Q: The target is an archaeal DUF6884 domain-containing protein: MITIKVALVTACGAKKENTPQPAGKLYKSSRIRHLYRRSKELGLPFYILSAKYGLVNADTVIEPYDKVMTPERAAELLPQVREVIKNFDLIIFYKGGARKEYRELIEKACKETGTRLISFGYGNMGDIRNLDKILEGALYGI
The starting binder is an antibody Fv: VH: EVQLQQSGAELVRPGASVKLSCTASGFTFTDYSIHWVKQRPEQGLEWIGRIYARGGKTRYAPKFQDKATITADTSSNTAYLQLSSLTSEDTAVYYCTRPKSKKQEGFAYWGQGTTLTVSS VL: DIQMTQTTSSLSASLGDRVTISCRASQDISSNLNWYQQKPDGTVKLLIYYADVLESGVPSRFSGSGSGTDYSLTISNLEQEDIATYFCQQSQSFTLTFGGGTKVEIK

This is the structural model for those sequences.
Amino acid sequence: MITIKVALVTACGAKKENTPQPAGKLYKSSRIRHLYRRSKELGLPFYILSAKYGLVNADTVIEPYDKVMTPERAAELLPQVREVIKNFDLIIFYKGGARKEYRELIEKACKETGTRLISFGYGNMGDIRNLDKILEGALYGI
Amino acid sequence: EVQLQQSGAELVRPGASVKLSCTASGFTFTDYSIHWVKQRPEQGLEWIGRIYARGGKTRYAPKFQDKATITADTSSNTAYLQLSSLTSEDTAVYYCTRPKSKKQEGFAYWGQGTTLTVSS
Amino acid sequence: DIQMTQTTSSLSASLGDRVTISCRASQDISSNLNWYQQKPDGTVKLLIYYADVLESGVPSRFSGSGSGTDYSLTISNLEQEDIATYFCQQSQSFTLTFGGGTKVEIK
Repeated sequence: MITIKVALVTACGAKKENTPQPAGKLYKSSRIRHLYRRSKELGLPFYILSAKYGLVNADTVIEPYDKVMTPERAAELLPQVREVIKNFDLIIFYKGGARKEYRELIEKACKETGTRLISFGYGNMGDIRNLDKILEGALYGI
Repeated sequence: EVQLQQSGAELVRPGASVKLSCTASGFTFTDYSIHWVKQRPEQGLEWIGRIYARGGKTRYAPKFQDKATITADTSSNTAYLQLSSLTSEDTAVYYCTRPKSKKQEGFAYWGQGTTLTVSS
Repeated sequence: DIQMTQTTSSLSASLGDRVTISCRASQDISSNLNWYQQKPDGTVKLLIYYADVLESGVPSRFSGSGSGTDYSLTISNLEQEDIATYFCQQSQSFTLTFGGGTKVEIK
């Protein structure tokens, strides 16, 4: 048996709960909470790209914070993001709501580790309800 | 060495069906998808669909959903493309191809192509 | 479906020229872009994958660039054996699509 290793990734949100939460619940973002629920239903590892913590597992309890992803901050986080990304063959990135700095960071990390990146989401096109079909395509179609 | 050997040219009448073959060697057939690509005379390439032989999972481009049936025989390491209700629009060269790796980075291995002519 | 457009269908260039072939996607494909060479005899060869990674055995005069929706293939020093049609292809979506091709001739 040969199975490629896949993770789901999305960027963090601006509005946060006031207390430490699993990263998948910290953000007041219907996008992130929907992705978190779907990831659990599908048994799919889910990571959130945080301006403060880098690429963090959605189940990890983290503290609320106020930090902006600047190009300089993205460069600082790249080594940590690469270390997580290198464990996967494929990253499925939900790009809805992601500012340029987040998209460029994940793209660079994937190129540097030889990890393939497929993006979806935003504007009703590859919405989160289709994640099971996206995962199936990644595992069997390509 | 990875190889994809395709069946020979076919001349068929409109309304008939045809089944083209692609025999794989040099890799574990059940570990990779086999894709089919159509090229009409003096035209570009069109992706028809693919099969992942472990489990027989298929996917088709929408325009080929009712035209093409892709199957595989793991005992002979052979993928098949069946085309039904043939018309002159089906006259083309058909290629089978395989991705570079399990990460599906690009089609690195191509068969030699099979010419199908649909003529009355 | 993601439409791939190669606006130049054919071009003529001299031996030794630098040739650039453009490819545009109808939406962001996150560098999931491959380039193929098809010789006049029909033989198809992968040149570039992930937009800019050179396939093993492909001469270094070939290179790829681009991101988002806009991509290009460059041949830095055109040789006789480079007479072919060049296709881009995206693998971002479930339905794979090719550009219309750009035929390169030597003149």
Where do they meet?

A: With each chain numbered sequentially, the light chain meets the target's strand from Arg116 to Ser119 and nearby Lys95 and Lys111. The heavy chain reaches target Asp89 and the C-terminal Tyr140, Gly141 and Ile142. All structures and binding effects here are predicted, not measured.

Q: In the first round, would light-chain S31G/D52K hurt how this binder sticks to the target?

A: Yes, it's predicted to hurt badly, leaving no reliable pose. Ser31 in CDR-L1 only grazes target Lys111, but Asp52 in CDR-L2 forms a salt bridge with it. Reversing that charge plausibly turns attraction into repulsion.

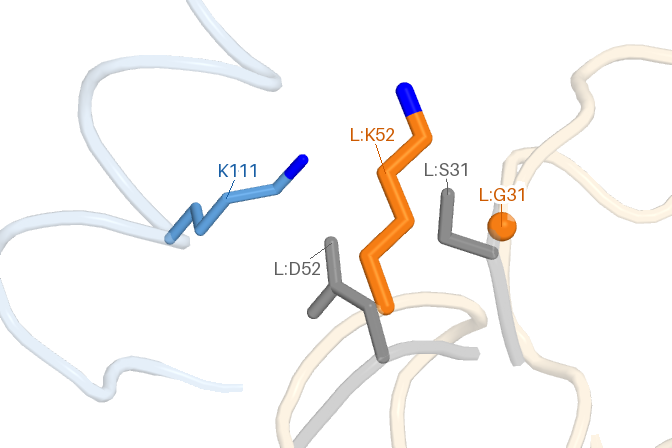
Light-chain D52K and S31G near target Lys111, with old side chains gray, new ones orange and target residues blue. In every panel, a dashed line is a polar contact in that particular model; the text goes by what most predictions agree on, which may be fewer bonds.

Q: Is light-chain S31A/Y50F/S91F/F94H neutral for binding?

A: No, it's predicted to be very detrimental, with no dependable pose. Originally, Tyr50 and Ser91 respectively pack against and hydrogen-bond to target Arg116, while Phe94 in CDR-L3 lies against target Lys133 and Ile134. No single mutation can be blamed.

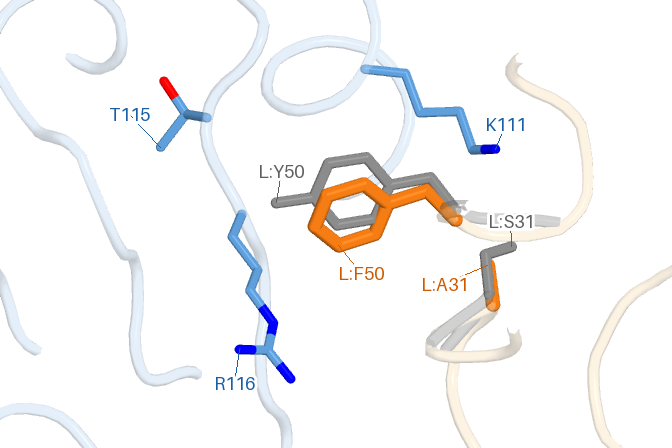
Light-chain Y50F and S31A, overlaid on the earlier pose, near target Lys111 and Arg116.

Q: Should heavy-chain G55K/P99I/K103R with light-chain L96Y count as a gain-of-binding variant?

A: Yes, it gains predicted binding and becomes the running best. In CDR-H3, Lys103 rests against target Asp89; arginine makes a salt bridge there and trades the old backbone hydrogen bonds for ones to target Lys86 and Phe88. Lys55 and Ile99 add packing on target Tyr140 and Ile142 respectively, while Tyr96 makes little contact. Their shares are unresolved.

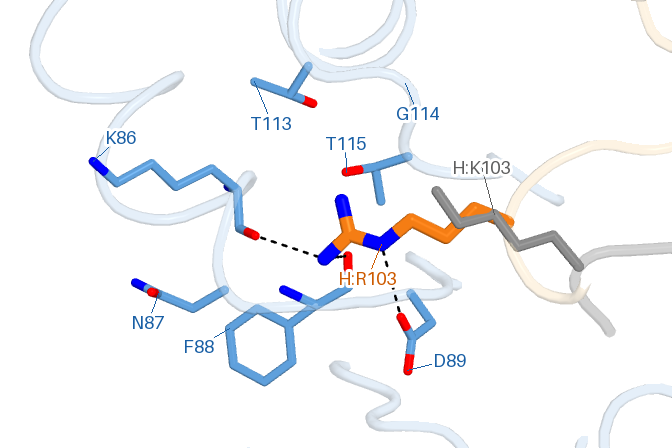
Heavy-chain K103R near target Lys86, Phe88 and Asp89.

Q: Would heavy-chain K102T with light-chain F94W hurt binding?

A: Yes, it's expected to hurt. Thr102 keeps lysine's packing on target Ile4 and adds Ile2. Trp94 keeps phenylalanine's hydrophobic contacts and adds a hydrogen bond to the backbone of target Gly137. These contacts don't explain the loss.

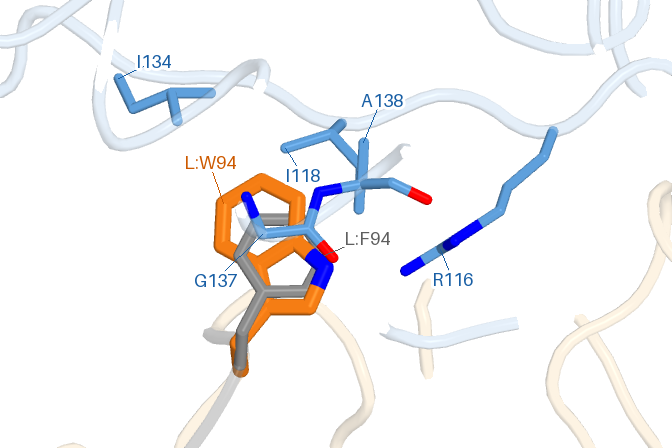
Light-chain F94W among target Ile118, Ile134, Gly137 and Ala138.

Q: Is heavy-chain I99P/R103L/F107M with light-chain S30D a neutral change?

A: No, predicted binding falls sharply, and no convincing pose emerges. Phe107 and Ser30 make little or no contact, so likelier causes are losing Ile99's packing on target Ile142 and Arg103's polar bonds, which leucine's side chain cannot make.

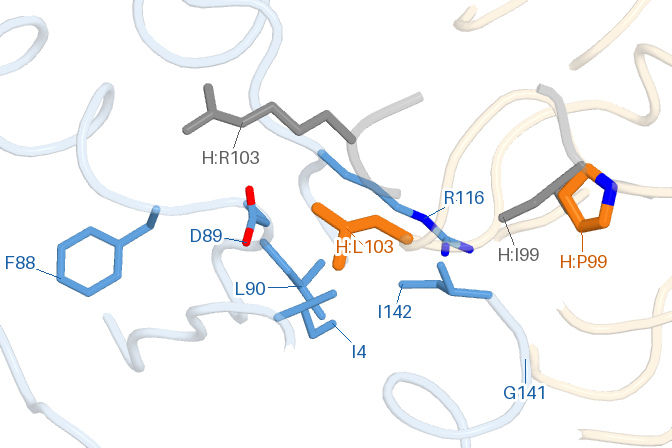
Heavy-chain R103L and I99P, overlaid on the earlier pose, near target Asp89 and Ile142.

Q: Does heavy-chain R103Y with light-chain S30N gain binding?

A: No, it loses heavily in the prediction, with the pose uncertain. Ser30 only skims the target, so suspicion falls on tyrosine, which lacks arginine's charge for pairing with target Asp89.

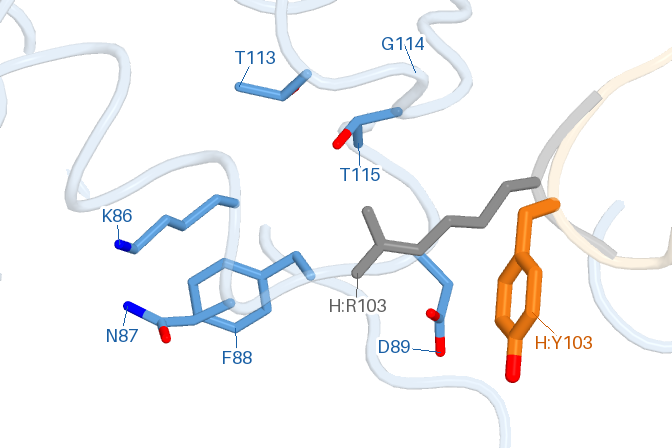
Heavy-chain R103Y near target Lys86, Phe88 and Asp89.

Q: Would heavy-chain R103N with light-chain Y50I hurt binding?

A: Yes, it's predicted to hurt. Asn103 still touches target Asp89, but the salt bridge and backbone hydrogen bonds disappear. Position 50 is marginal with either side chain, again pointing to the missing arginine.

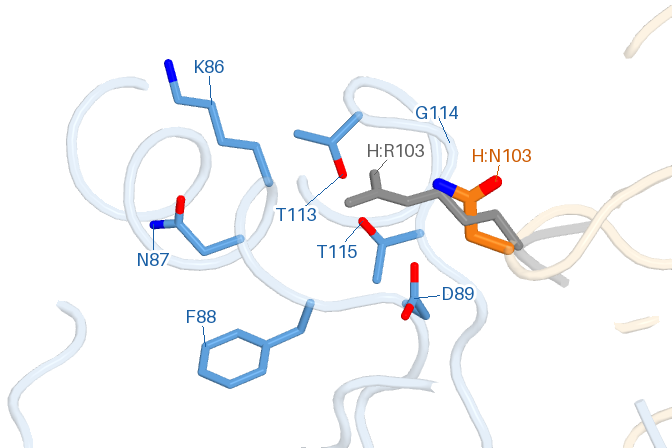
Heavy-chain R103N near target Lys86, Phe88 and Asp89.

Q: Is heavy-chain K102F with light-chain N32Y neutral?

A: No, it's modelled as strongly detrimental. Phe102 extends its packing from target Ile4 to Asp89, Leu90 and Ile142. Tyr32 in CDR-L1 keeps asparagine's backbone bond to target Leu117 and adds packing. However, heavy-chain Arg103 and light-chain Gln92 lose hydrogen bonds to target Lys86 and Ser119 respectively, suggesting the bulky rings disturb the fit.

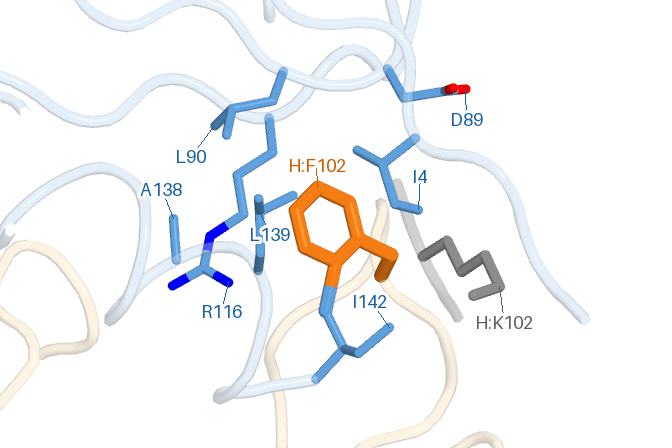
Heavy-chain K102F near target Ile4, Asp89, Leu90 and Ile142.

Q: Is heavy-chain S33N/K57R a gain-of-binding variant?

A: No, it loses predicted binding. In CDR-H1, Ser33 hydrogen-bonds to the backbone of target Tyr140 and Ile142, and asparagine adds Gly141. In CDR-H2, Arg57 keeps lysine's packing on target Tyr140 and gains a salt bridge with Glu136. The added bonds leave the decline unexplained.

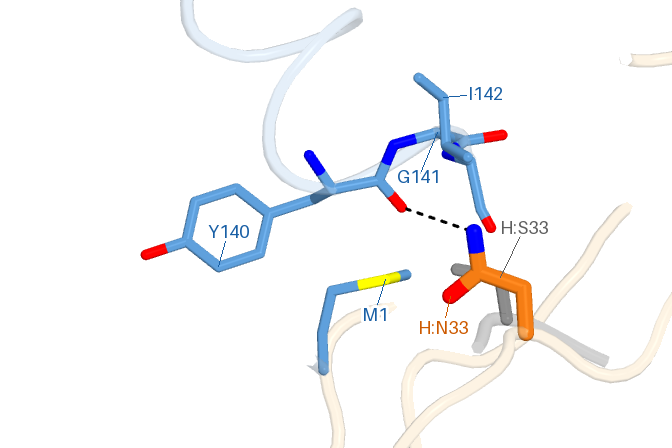
Heavy-chain S33N beside target Tyr140, Gly141 and Ile142.

Q: Would heavy-chain I99L with light-chain N32S hurt binding?

A: No, likely no real effect in the model, so the running best stands. Leucine covers target Ile142 as isoleucine does. Ser32 loses the bond to target Leu117's backbone, which appears dispensable here.

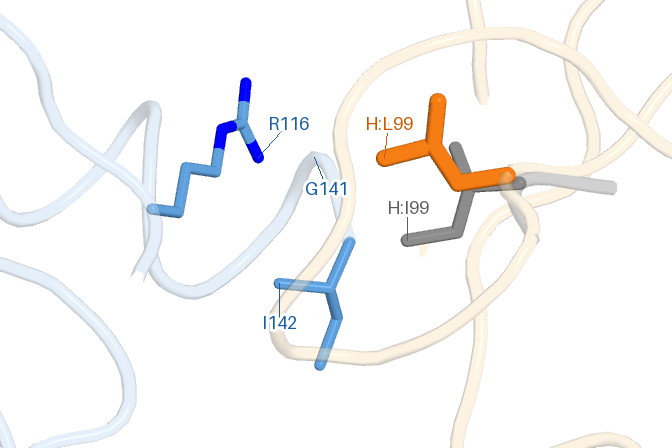
Heavy-chain I99L beside target Ile142.

Q: Is light-chain D28E/Y50V neutral as far as binding goes?

A: Yes, it's predicted to be about neutral and isn't kept. Glu28 in CDR-L1 preserves the salt bridge with target Lys95 and swaps a hydrogen bond to target Tyr122 for packing. Val50, like tyrosine, hardly reaches the target.

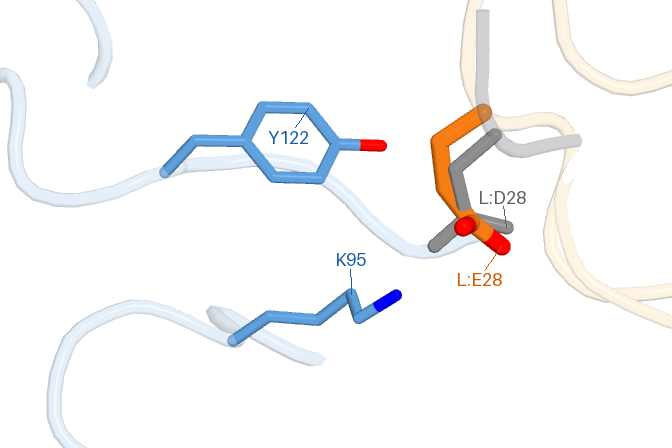
Light-chain D28E near target Lys95 and Tyr122.

Q: Should heavy-chain K102F/R103S be considered a gain in binding?

A: No, the computed loss is large, without a trustworthy pose. Both neighboring positive charges near target Asp89 go, and serine is probably too short to reach arginine's backbone partners.

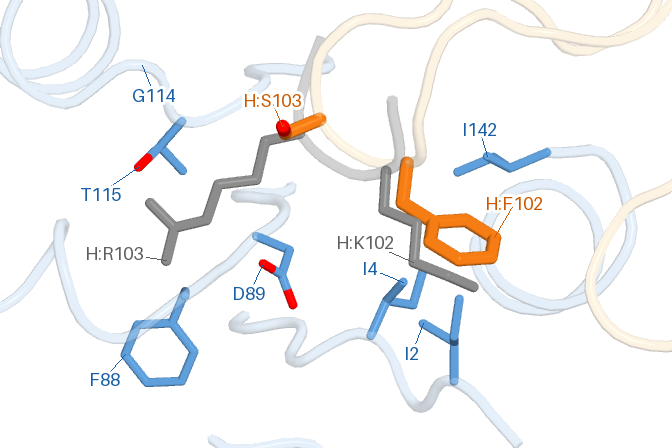
Heavy-chain R103S and K102F near target Ile4, Phe88 and Asp89.

Q: Would heavy-chain Y52H/K102D hurt binding?

A: Yes, severely, the prediction says, with no settled pose. Histidine shrinks the CDR-H2 ring that packs on target Tyr140, and aspartate replaces the lysine lying on target Ile4, bringing negative charge toward target Asp89. Either could matter.

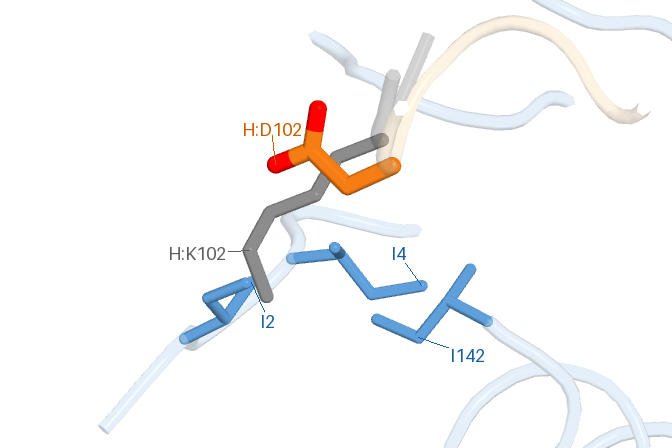
Heavy-chain K102D near target Ile2, Ile4 and Ile142.

Q: Is heavy-chain R50K with light-chain Y50Q neutral?

A: No, it's predicted to be detrimental. Heavy-chain Arg50 packs on target Tyr140 and hydrogen-bonds to its backbone, whereas lysine only packs on target Gly141. Light-chain Gln50 stays peripheral, so arginine's broad guanidinium group is probably what is missed.

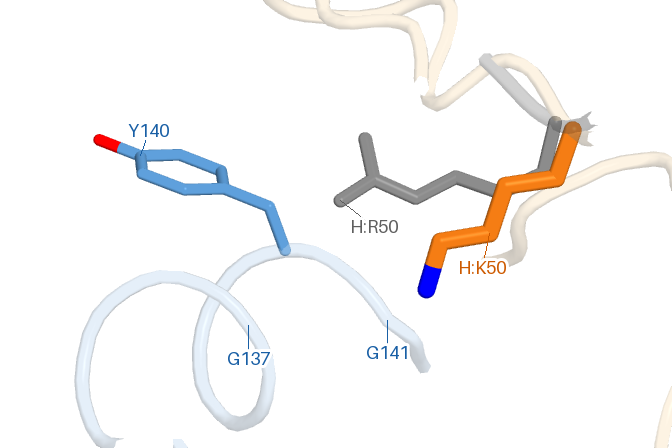
Heavy-chain R50K near target Tyr140 and Gly141.

Q: Is heavy-chain R54S/E105P a gain-of-binding variant?

A: Yes, it gains modelled binding and becomes the running best. Position 54 just brushes the target's N-terminus either way. Pro105 packs on target Arg116, which glutamate scarcely touches, and may stiffen CDR-H3. Heavy-chain Arg50 also gains a salt bridge with target Glu136, and heavy-chain Arg59 a bond to target Lys133's backbone. Neither mutation is tested alone.

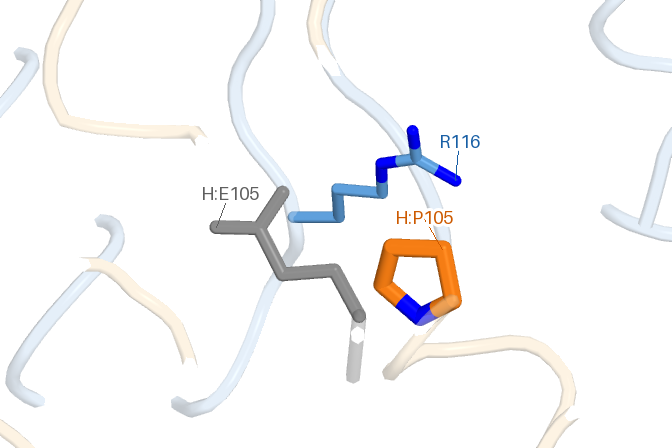
Heavy-chain E105P beside target Arg116.

Q: Would light-chain S30H/E55Q hurt binding?

A: No, it should help, according to the prediction, and it becomes the running best. Where serine makes only glancing contact, His30 hydrogen-bonds to target Lys95 and packs on it and Ser119. Position 55 has no lasting contact either way. Histidine's reach is a plausible cause, though Gln55 could act indirectly, and heavy-chain contacts with the target's tail also rearrange.

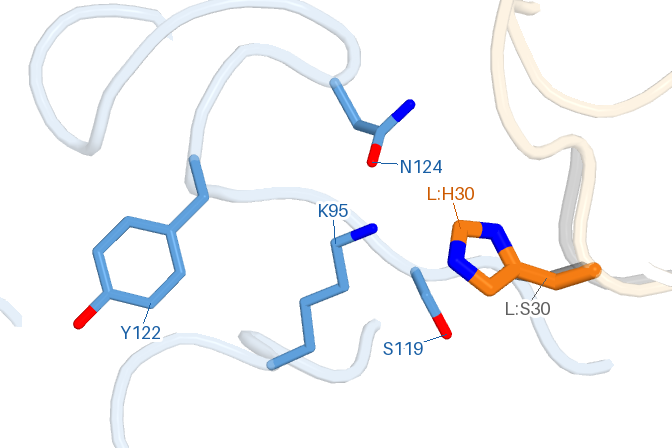
Light-chain S30H near target Lys95 and Ser119.

Q: Is light-chain D28G/D52N a neutral change?

A: No, it's predicted to be highly detrimental. Gly28 loses a backbone hydrogen bond to target Asn124, and uncharged Asn52 loses the salt bridge with target Lys111. Heavy-chain Arg103 sheds backbone partners too. Together with the first round, this suggests position 52 needs its acid.

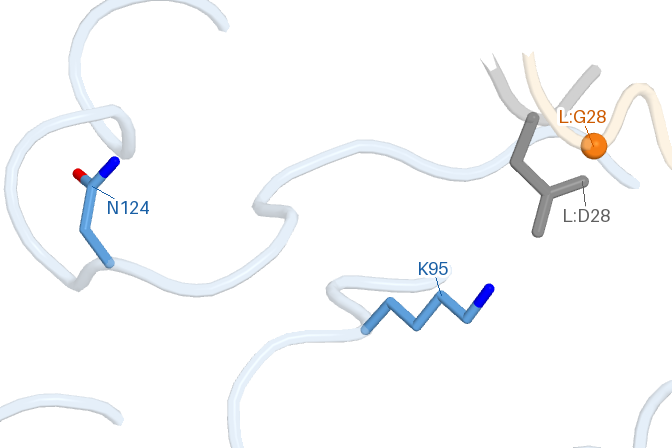
Light-chain D28G near target Lys95 and Asn124.

Q: Which design comes out best overall?

A: The one carrying heavy-chain R54S/G55K/P99I/K103R/E105P and light-chain S30H/E55Q/L96Y. It has a confidently modelled interface and far better predicted binding than the start: VH: EVQLQQSGAELVRPGASVKLSCTASGFTFTDYSIHWVKQRPEQGLEWIGRIYASKGKTRYAPKFQDKATITADTSSNTAYLQLSSLTSEDTAVYYCTRIKSKRQPGFAYWGQGTTLTVSS VL: DIQMTQTTSSLSASLGDRVTISCRASQDIHSNLNWYQQKPDGTVKLLIYYADVLQSGVPSRFSGSGSGTDYSLTISNLEQEDIATYFCQQSQSFTYTFGGGTKVEIK

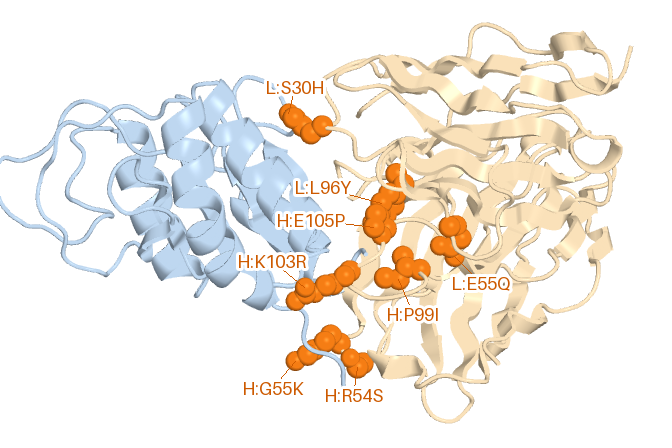
The final complex, with the target pale blue, the binder pale orange and side chains differing from the start as orange spheres.

Q: What does this target want from a binder?

A: The predictions favor matched charges: heavy-chain Arg103 and Lys102 at target Asp89, heavy-chain Arg50 and Arg59 at target Glu136, and light-chain Asp52 at target Lys111. They favor heavy-chain Tyr52 against target Tyr140, isoleucine or leucine at heavy-chain 99 against Ile142, and light-chain Phe94 on the hydrophobic patch around target Ile118. Heavy-chain Pro105 and light-chain His30 appear to add useful packing on target Arg116 and Lys95 respectively.

They argue against removing the charge at heavy-chain 102 or 103 or light-chain 52, and against adding bulk merely for contacts, which can accompany weaker predicted binding. Because the mutations come in groups, each preference for a single position remains an inference.